The target is a DUF3168 domain-containing protein from Alphaproteobacteria.

Target sequence: MSDPALAVQKAVYEQLTASASLVALISGRVYDSVPEQKSFPYVVIGEDQVNDDGDGCSDGSEIFVDVHVWSRRPGKVEAKSIGGAVRAALGGPIPMEGFATIVGQFYRSHYLTDPGDGLTAHGVLTFRYLVEPL

Starting nanobody, numbered sequentially along its chain: QVQLQESGGGLVQPGGSLRLSCAASGSTSSLGTMGWYRQVPGKERELVATISRSGRPDFADSARGRFTISRGNAKNTVYLQMNNLKPEDTAVYYCWSPIGYFTGESTWGQGTQVTVSS

Backbone model:
Amino acid sequence: MSDPALAVQKAVYEQLTASASLVALISGRVYDSVPEQKSFPYVVIGEDQVNDDGDGCSDGSEIFVDVHVWSRRPGKVEAKSIGGAVRAALGGPIPMEGFATIVGQFYRSHYLTDPGDGLTAHGVLTFRYLVEPL
Amino acid sequence: QVQLQESGGGLVQPGGSLRLSCAASGSTSSLGTMGWYRQVPGKERELVATISRSGRPDFADSARGRFTISRGNAKNTVYLQMNNLKPEDTAVYYCWSPIGYFTGESTWGQGTQVTVSS
């Protein structure tokens, strides 16, 4: 059975970097591991959860992917604008190498401001994909 | 290593059209998204358009409706068709591609000048 985790991560990266509205907002800063020297704003492809979605008769997998938005403009407006672009890029079925995407949907989002300095906004957007091997 | 080379820039009157080309060479077998940025002197580069590996286009608001982007059959060449050009489209246009998956690395062409002036 193929492991969908890498395929999903690549697919998410490709969708995010192909979104003109998102790339314009973050200057193309899409990471899976944040570099030591970074500029705001940026997006991080976070951890994923891969669940078996069926009984022993199905090869399908359910995948939850977190995407993190980091922003230093005051308040949450910039973070929510970036989050909207992320949602538009990832909120439906997306092409994945080696898999058919049966379901792709926005699951939830959550926005926080750093309680220490009040300057860093953090958004976490979760997307759900149901995939089957091709 | 992937190298990008632009061509097709030039001088054009307002309302005119111009087609830019970008050819990729080197280790291009896994080349994904490609696109175009532009830069007016004294300003930061701004995104104009992107095209995915599969050929799906997307555009910045300033280009939407006036520009189209396409990708050649071998996927190593992208074209930017610019119509109804305005003086504010005057800039150096750069071909761009994110490379190196997940690292934030990009490769850039050397740029081609587009001047829109009567």

All structures and changes in binding described here are computed predictions, not measurements.

## Design 1

The edit p.Phe102Tyr, in CDR3, leaves computed binding about unchanged. The binder's Phe102 packs against target Gln9, Lys10, Tyr13, Asp32 and Ile45, and forms a backbone hydrogen bond with Asp32. Tyrosine instead lies against target Leu6 and Asp32 and bonds to the Ser33 backbone, while binder Arg53 trades its salt bridge with target Glu14 for a backbone hydrogen bond. The added hydroxyl seems to rearrange contacts without net benefit, and the starting design stays.

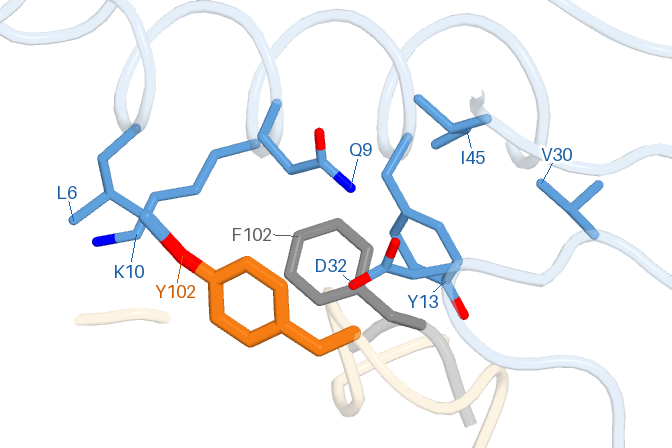
Close-up of p.Phe102Tyr near target Leu6, Tyr13 and Asp32, with the old side chain gray, the new one orange and target residues blue. Here and below, any dashes link polar atoms that lie close in one sampled model; the discussion ignores those that don't recur across predictions.

## Design 2

With p.Tyr101Asp, also in CDR3, the design scores above the start. Binder Tyr101 rests on Lys10, Tyr13 and Glu14 of a target helix and hydrogen-bonds to Glu14, whereas aspartate makes no lasting contact. The contacts do not explain the gain. This becomes the best design so far.

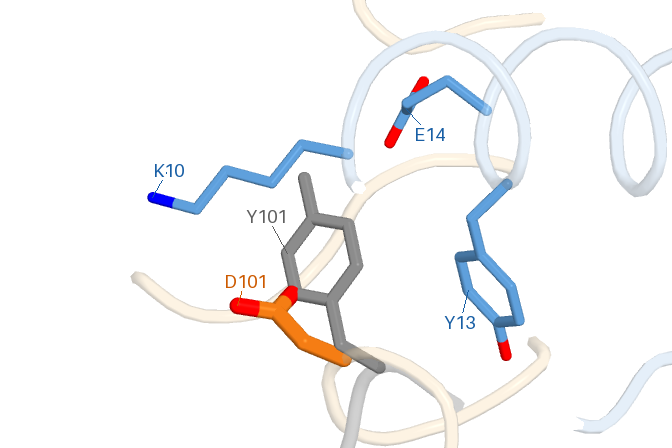
Close-up of p.Tyr101Asp with target Lys10, Tyr13 and Glu14.

## Design 3

The CDR3 edit p.Ile99Leu is predicted to destabilize the complex. Both isomers only graze target Tyr13, and binder Trp96 gains packing on target Thr17, so the loss has no evident cause. Ile99 stays.

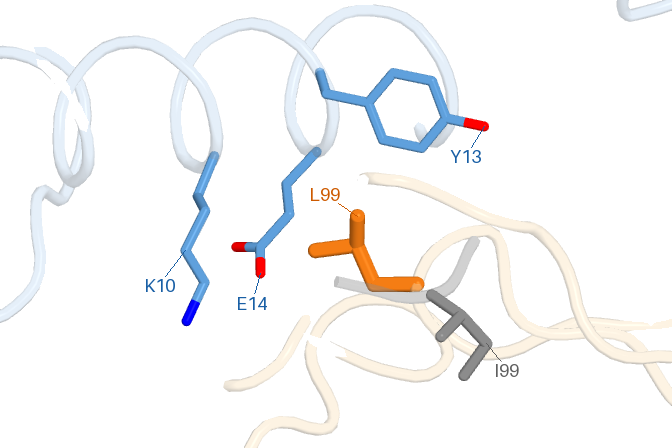
Close-up of p.Ile99Leu with target Lys10, Tyr13 and Glu14, the old binder overlaid on the new pose.

## Design 4

Computed binding falls sharply with p.Asp58Trp in CDR2. The binder's aspartate sits against target Ala20 and hydrogen-bonds to its backbone; with tryptophan, the model finds no reliable binding arrangement. A bulky ring probably cannot replace a short hydrogen-bond acceptor so near the target's main chain. The edit is dropped.

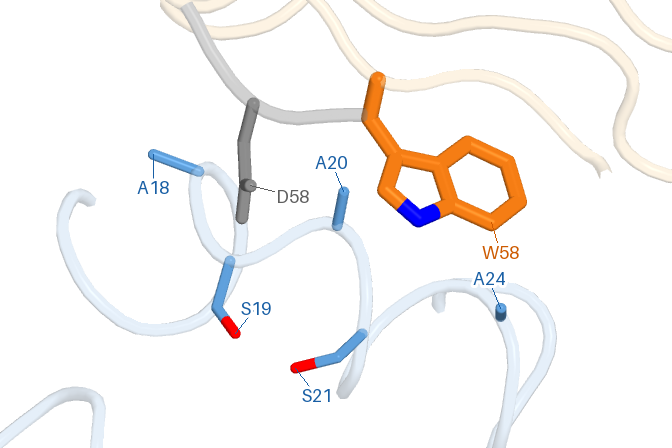
Close-up of p.Asp58Trp with target Ser19, Ala20 and Ser21.

## Design 5

The CDR3 pair p.Pro98Glu and p.Gly104His scores far below the best design so far. Binder Pro98 packs on target Thr17, and Gly104 brushes target Tyr13, Val30 and Tyr31. The variant cannot be placed with confidence. Burying a charge at 98 or crowding the space at 104 could be responsible, but the effects cannot be separated. Neither edit is kept.

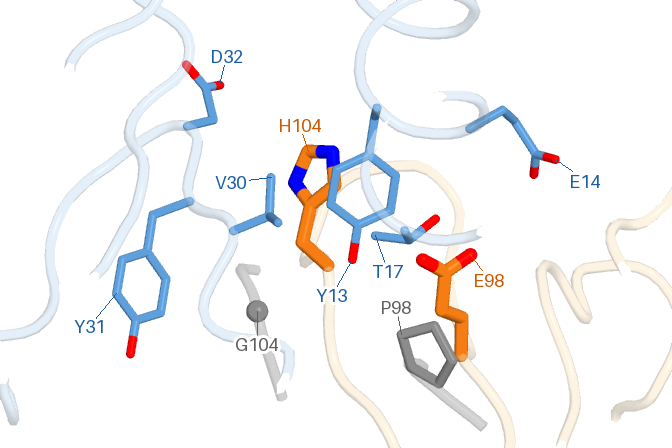
Close-up of p.Pro98Glu and p.Gly104His with target Tyr13, Thr17 and Val30, the variant overlaid on the earlier pose.

## Design 6

By the model, p.Phe102Leu makes the nanobody less likely to bind. Leucine only skims target Leu6, Gln9, Lys10 and Asp32, losing the ring's close packing and the backbone bond to Asp32. Binder Trp96 gains contact with target Thr17, evidently too little to compensate. The site appears to suit a broad aromatic face better than a branched chain, and Phe102 remains.

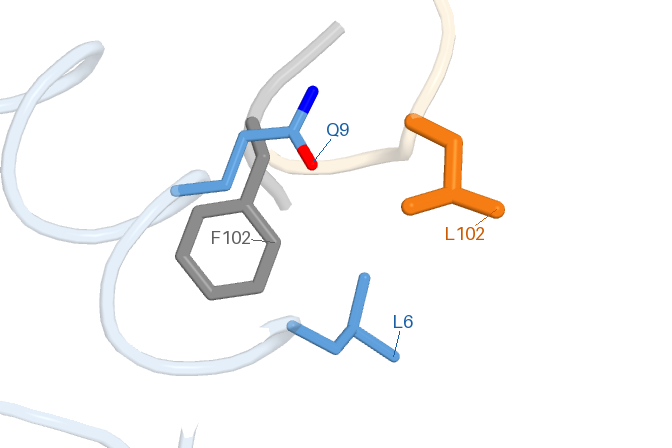
Close-up of p.Phe102Leu with target Leu6 and Gln9, the old binder overlaid on the new pose.

## Design 7

In CDR1, p.Thr33Ser lowers computed binding. Binder Thr33 hydrogen-bonds to target Thr17 and packs against both Thr17 and Ala18, while the serine variant's placement is uncertain. Since serine keeps the hydroxyl, threonine's methyl group may be what fills space and orients the side chain. Thr33 is retained.

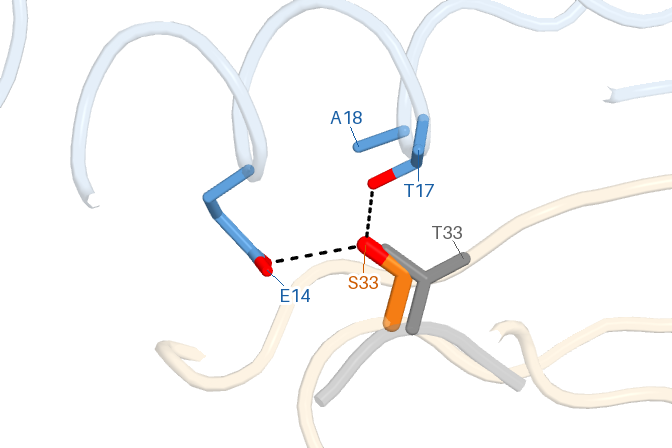
Close-up of p.Thr33Ser with target Glu14, Thr17 and Ala18.

## Design 8

Together, p.Arg53Ala in CDR2 and p.Ser106Gln in CDR3 are predicted to stabilize the complex. Alanine gives up arginine's salt bridge to target Glu14 and hardly reaches that residue. Where serine had no consistent contact, the longer glutamine packs on Gly28 in a target loop and hydrogen-bonds to the backbone of Ser27 and Gly28. The salt bridge thus seems dispensable, although neither edit can be credited alone. Both enter the best design so far.

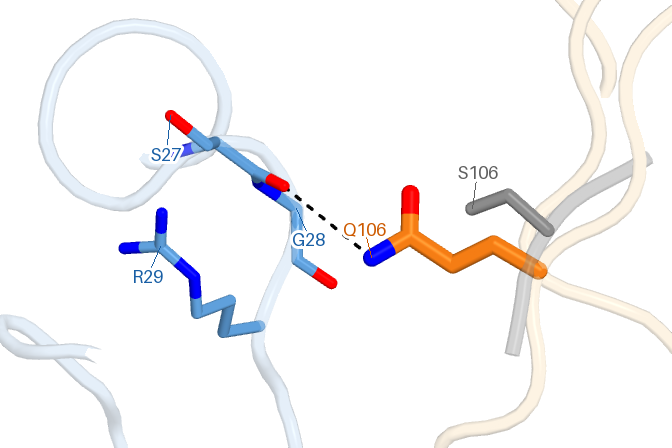
Close-up of p.Ser106Gln with target Ser27, Gly28 and Arg29.

## Design 9

Combining p.Thr50Asp and p.Ser52Ala in CDR2 makes binding much less likely, by the model. Binder Thr50 packs on target Ala18 and hydrogen-bonds to its backbone, and Ser52 lightly touches the same residue. No dependable pose emerges for the variant. Aspartate normally cannot donate a hydrogen bond to a backbone carbonyl, which may matter here, but the loss of serine's hydroxyl could also contribute. Both edits are discarded.

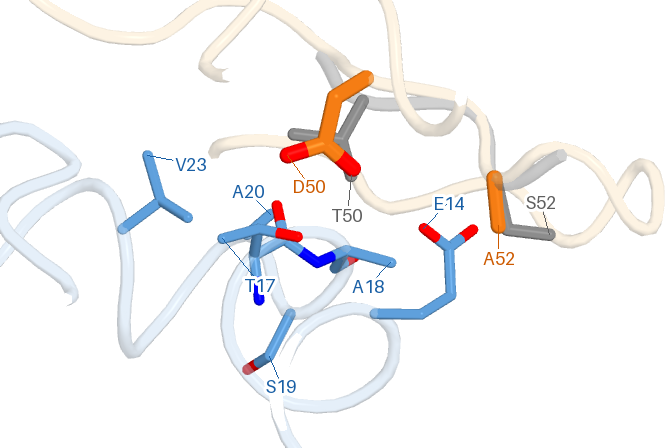
Close-up of p.Thr50Asp and p.Ser52Ala with target Glu14, Ala18 and Val23, the variant overlaid on the earlier pose.

## Design 10

Computed binding goes up with p.Pro98Val. Valine keeps proline's packing on target Thr17, though the backbone bond to target Tyr13 disappears. In the binder's CDR2, Ser52 now packs on and hydrogen-bonds to target Glu14, and Ser54 adds a backbone hydrogen bond with it; binder Gln106 loses its bond to the target's Ser27 backbone. Removing proline's constraint may let the nanobody settle better along the helix. Val98 is carried forward.

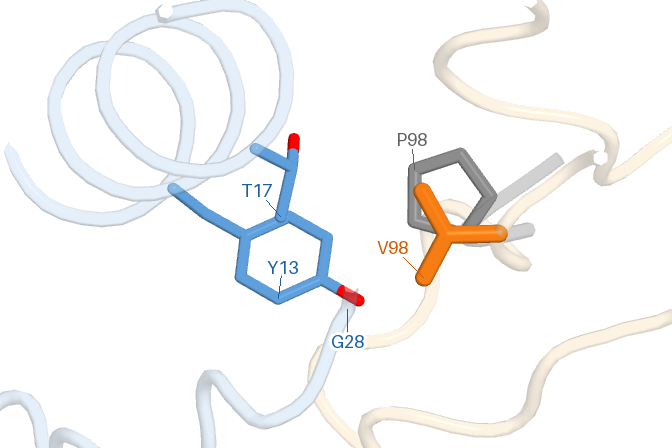
Close-up of p.Pro98Val with target Tyr13, Thr17 and Gly28.

## Design 11

The reversal p.Asp101Tyr scores level with the best design so far. Aspartate merely grazes target Tyr13, while tyrosine recovers its packing on Lys10, Tyr13 and Glu14 and its hydrogen bond to Glu14. Packing also increases at binder Thr50, Val98 and Phe102. However, binder Ser52 loses hold of target Glu14, and binder Thr33 loses its bond to target Thr17. The gains and losses may cancel, and Asp101 stays.

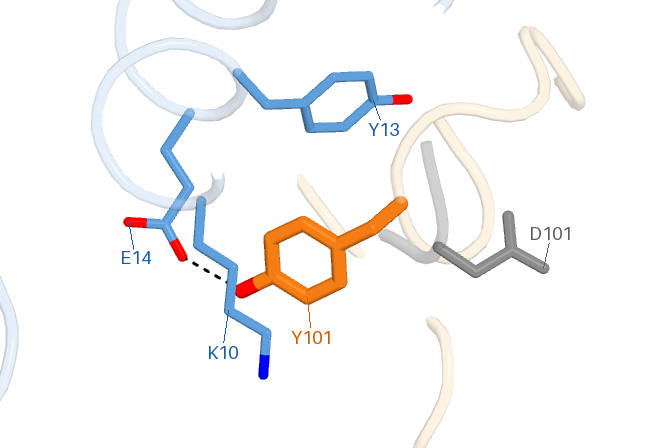
Close-up of p.Asp101Tyr with target Lys10, Tyr13 and Glu14.

## Design 12

A design carrying p.Ser52Asn scores below the best design so far. Serine packs against and hydrogen-bonds to target Glu14, but asparagine only brushes target Ala18. Binder Ser54 also loses its bonds to Glu14, and binder Thr33 its bond to target Thr17. The larger amide probably fits poorly in this compact polar network, so Ser52 is kept.

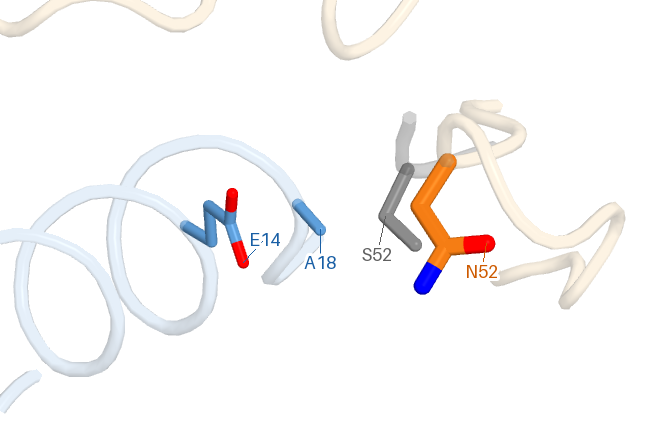
Close-up of p.Ser52Asn with target Glu14 and Ala18.

## Design 13

The edits p.Phe102Leu and p.Gly104Ala are predicted to destabilize the complex greatly. Leucine packs on target Gln9, Lys10 and Tyr13 but loses Asp32, including the backbone bond. Alanine presses on target Tyr31, which glycine only brushed. Elsewhere, the binder loses Thr33 packing on target Ala18, an Arg56 salt bridge to target Glu14 and an Ile99 backbone bond to target Tyr13. Leucine alone cost less in design 6, hinting that the new methyl adds strain, but the backgrounds differ. Neither edit is adopted.

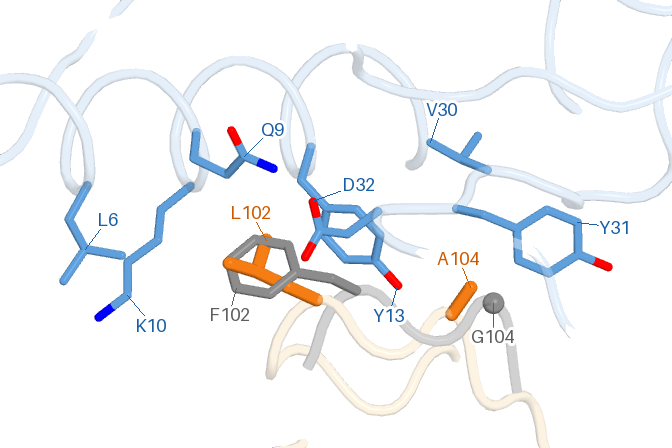
Close-up of p.Phe102Leu and p.Gly104Ala with target Tyr13, Tyr31 and Asp32.

## Design 14

On the current background, p.Ile99Leu raises computed binding. Either residue hydrogen-bonds to target Tyr13 through its backbone. Binder Val98 gains packing on target Gly28, while binder Thr33 loses its bond to target Thr17. The same edit scored lower in design 3, so its effect may depend on intervening changes, such as the neighboring Val98, rather than on direct side-chain contact. Leu99 joins the best design so far.

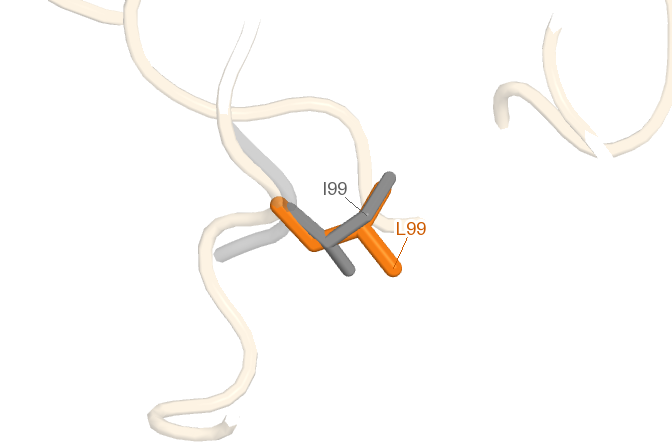
Close-up of p.Ile99Leu, with no target residue near enough to be drawn.

## Design 15

Computed binding holds about steady with p.Gln106Ser. Serine gives up glutamine's hydrogen bonds to target Ser27 and Gly28 and only grazes Gly28. Binder Trp96 now packs on both residues, perhaps compensating. Glutamine therefore seems optional in this background, but the best design so far is unchanged.

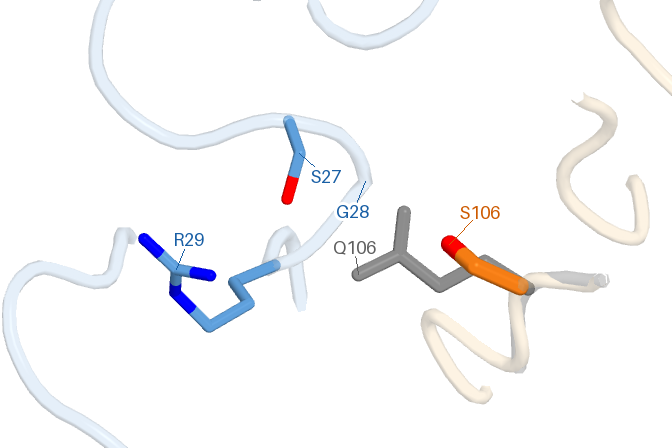
Close-up of p.Gln106Ser with target Ser27, Gly28 and Arg29.

## Overall result

Design 14 is the best overall, carrying p.Arg53Ala, p.Pro98Val, p.Ile99Leu, p.Tyr101Asp and p.Ser106Gln. It scores far above the start, and its interface is predicted with confidence.

Final sequence: QVQLQESGGGLVQPGGSLRLSCAASGSTSSLGTMGWYRQVPGKERELVATISASGRPDFADSARGRFTISRGNAKNTVYLQMNNLKPEDTAVYYCWSVLGDFTGEQTWGQGTQVTVSS

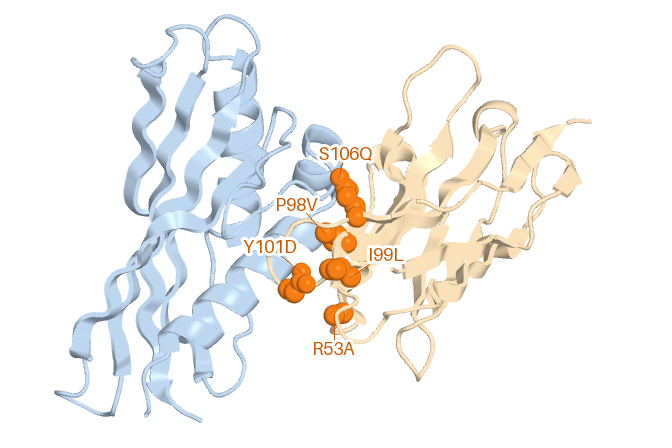
The whole final complex, with the target pale blue, the binder pale orange and side chains that differ from the start as orange spheres.

The predictions favor small binder side chains along the target's helical surface: Thr33 against Thr17 and Ala18, Ser52 and Ser54 bonding to Glu14, and Thr50 and Asp58 bonding to the backbone of Ala18 and Ala20. The binder's Tyr37, Leu47 and Trp96, none of them varied, cover target Val23.

In CDR3, the model favors an aromatic residue at 102, with phenylalanine lying between target Tyr13 and Asp32. It also prefers valine at 98 against target Thr17 and, in that setting, leucine at 99. Glycine at 104, whose backbone bonds to target Tyr13 and Val30, is the cautious choice, though it was never changed alone. Binder positions 101 and 106 appear more permissive, and a salt bridge from 53 seems unnecessary.

The changes to avoid, by these predictions, are a bulky ring at binder position 58, serine at 33, asparagine at 52 and leucine at 102. Acidic residues at 50 or 98 and larger ones at 104 are also suspect, though they appear only in paired edits.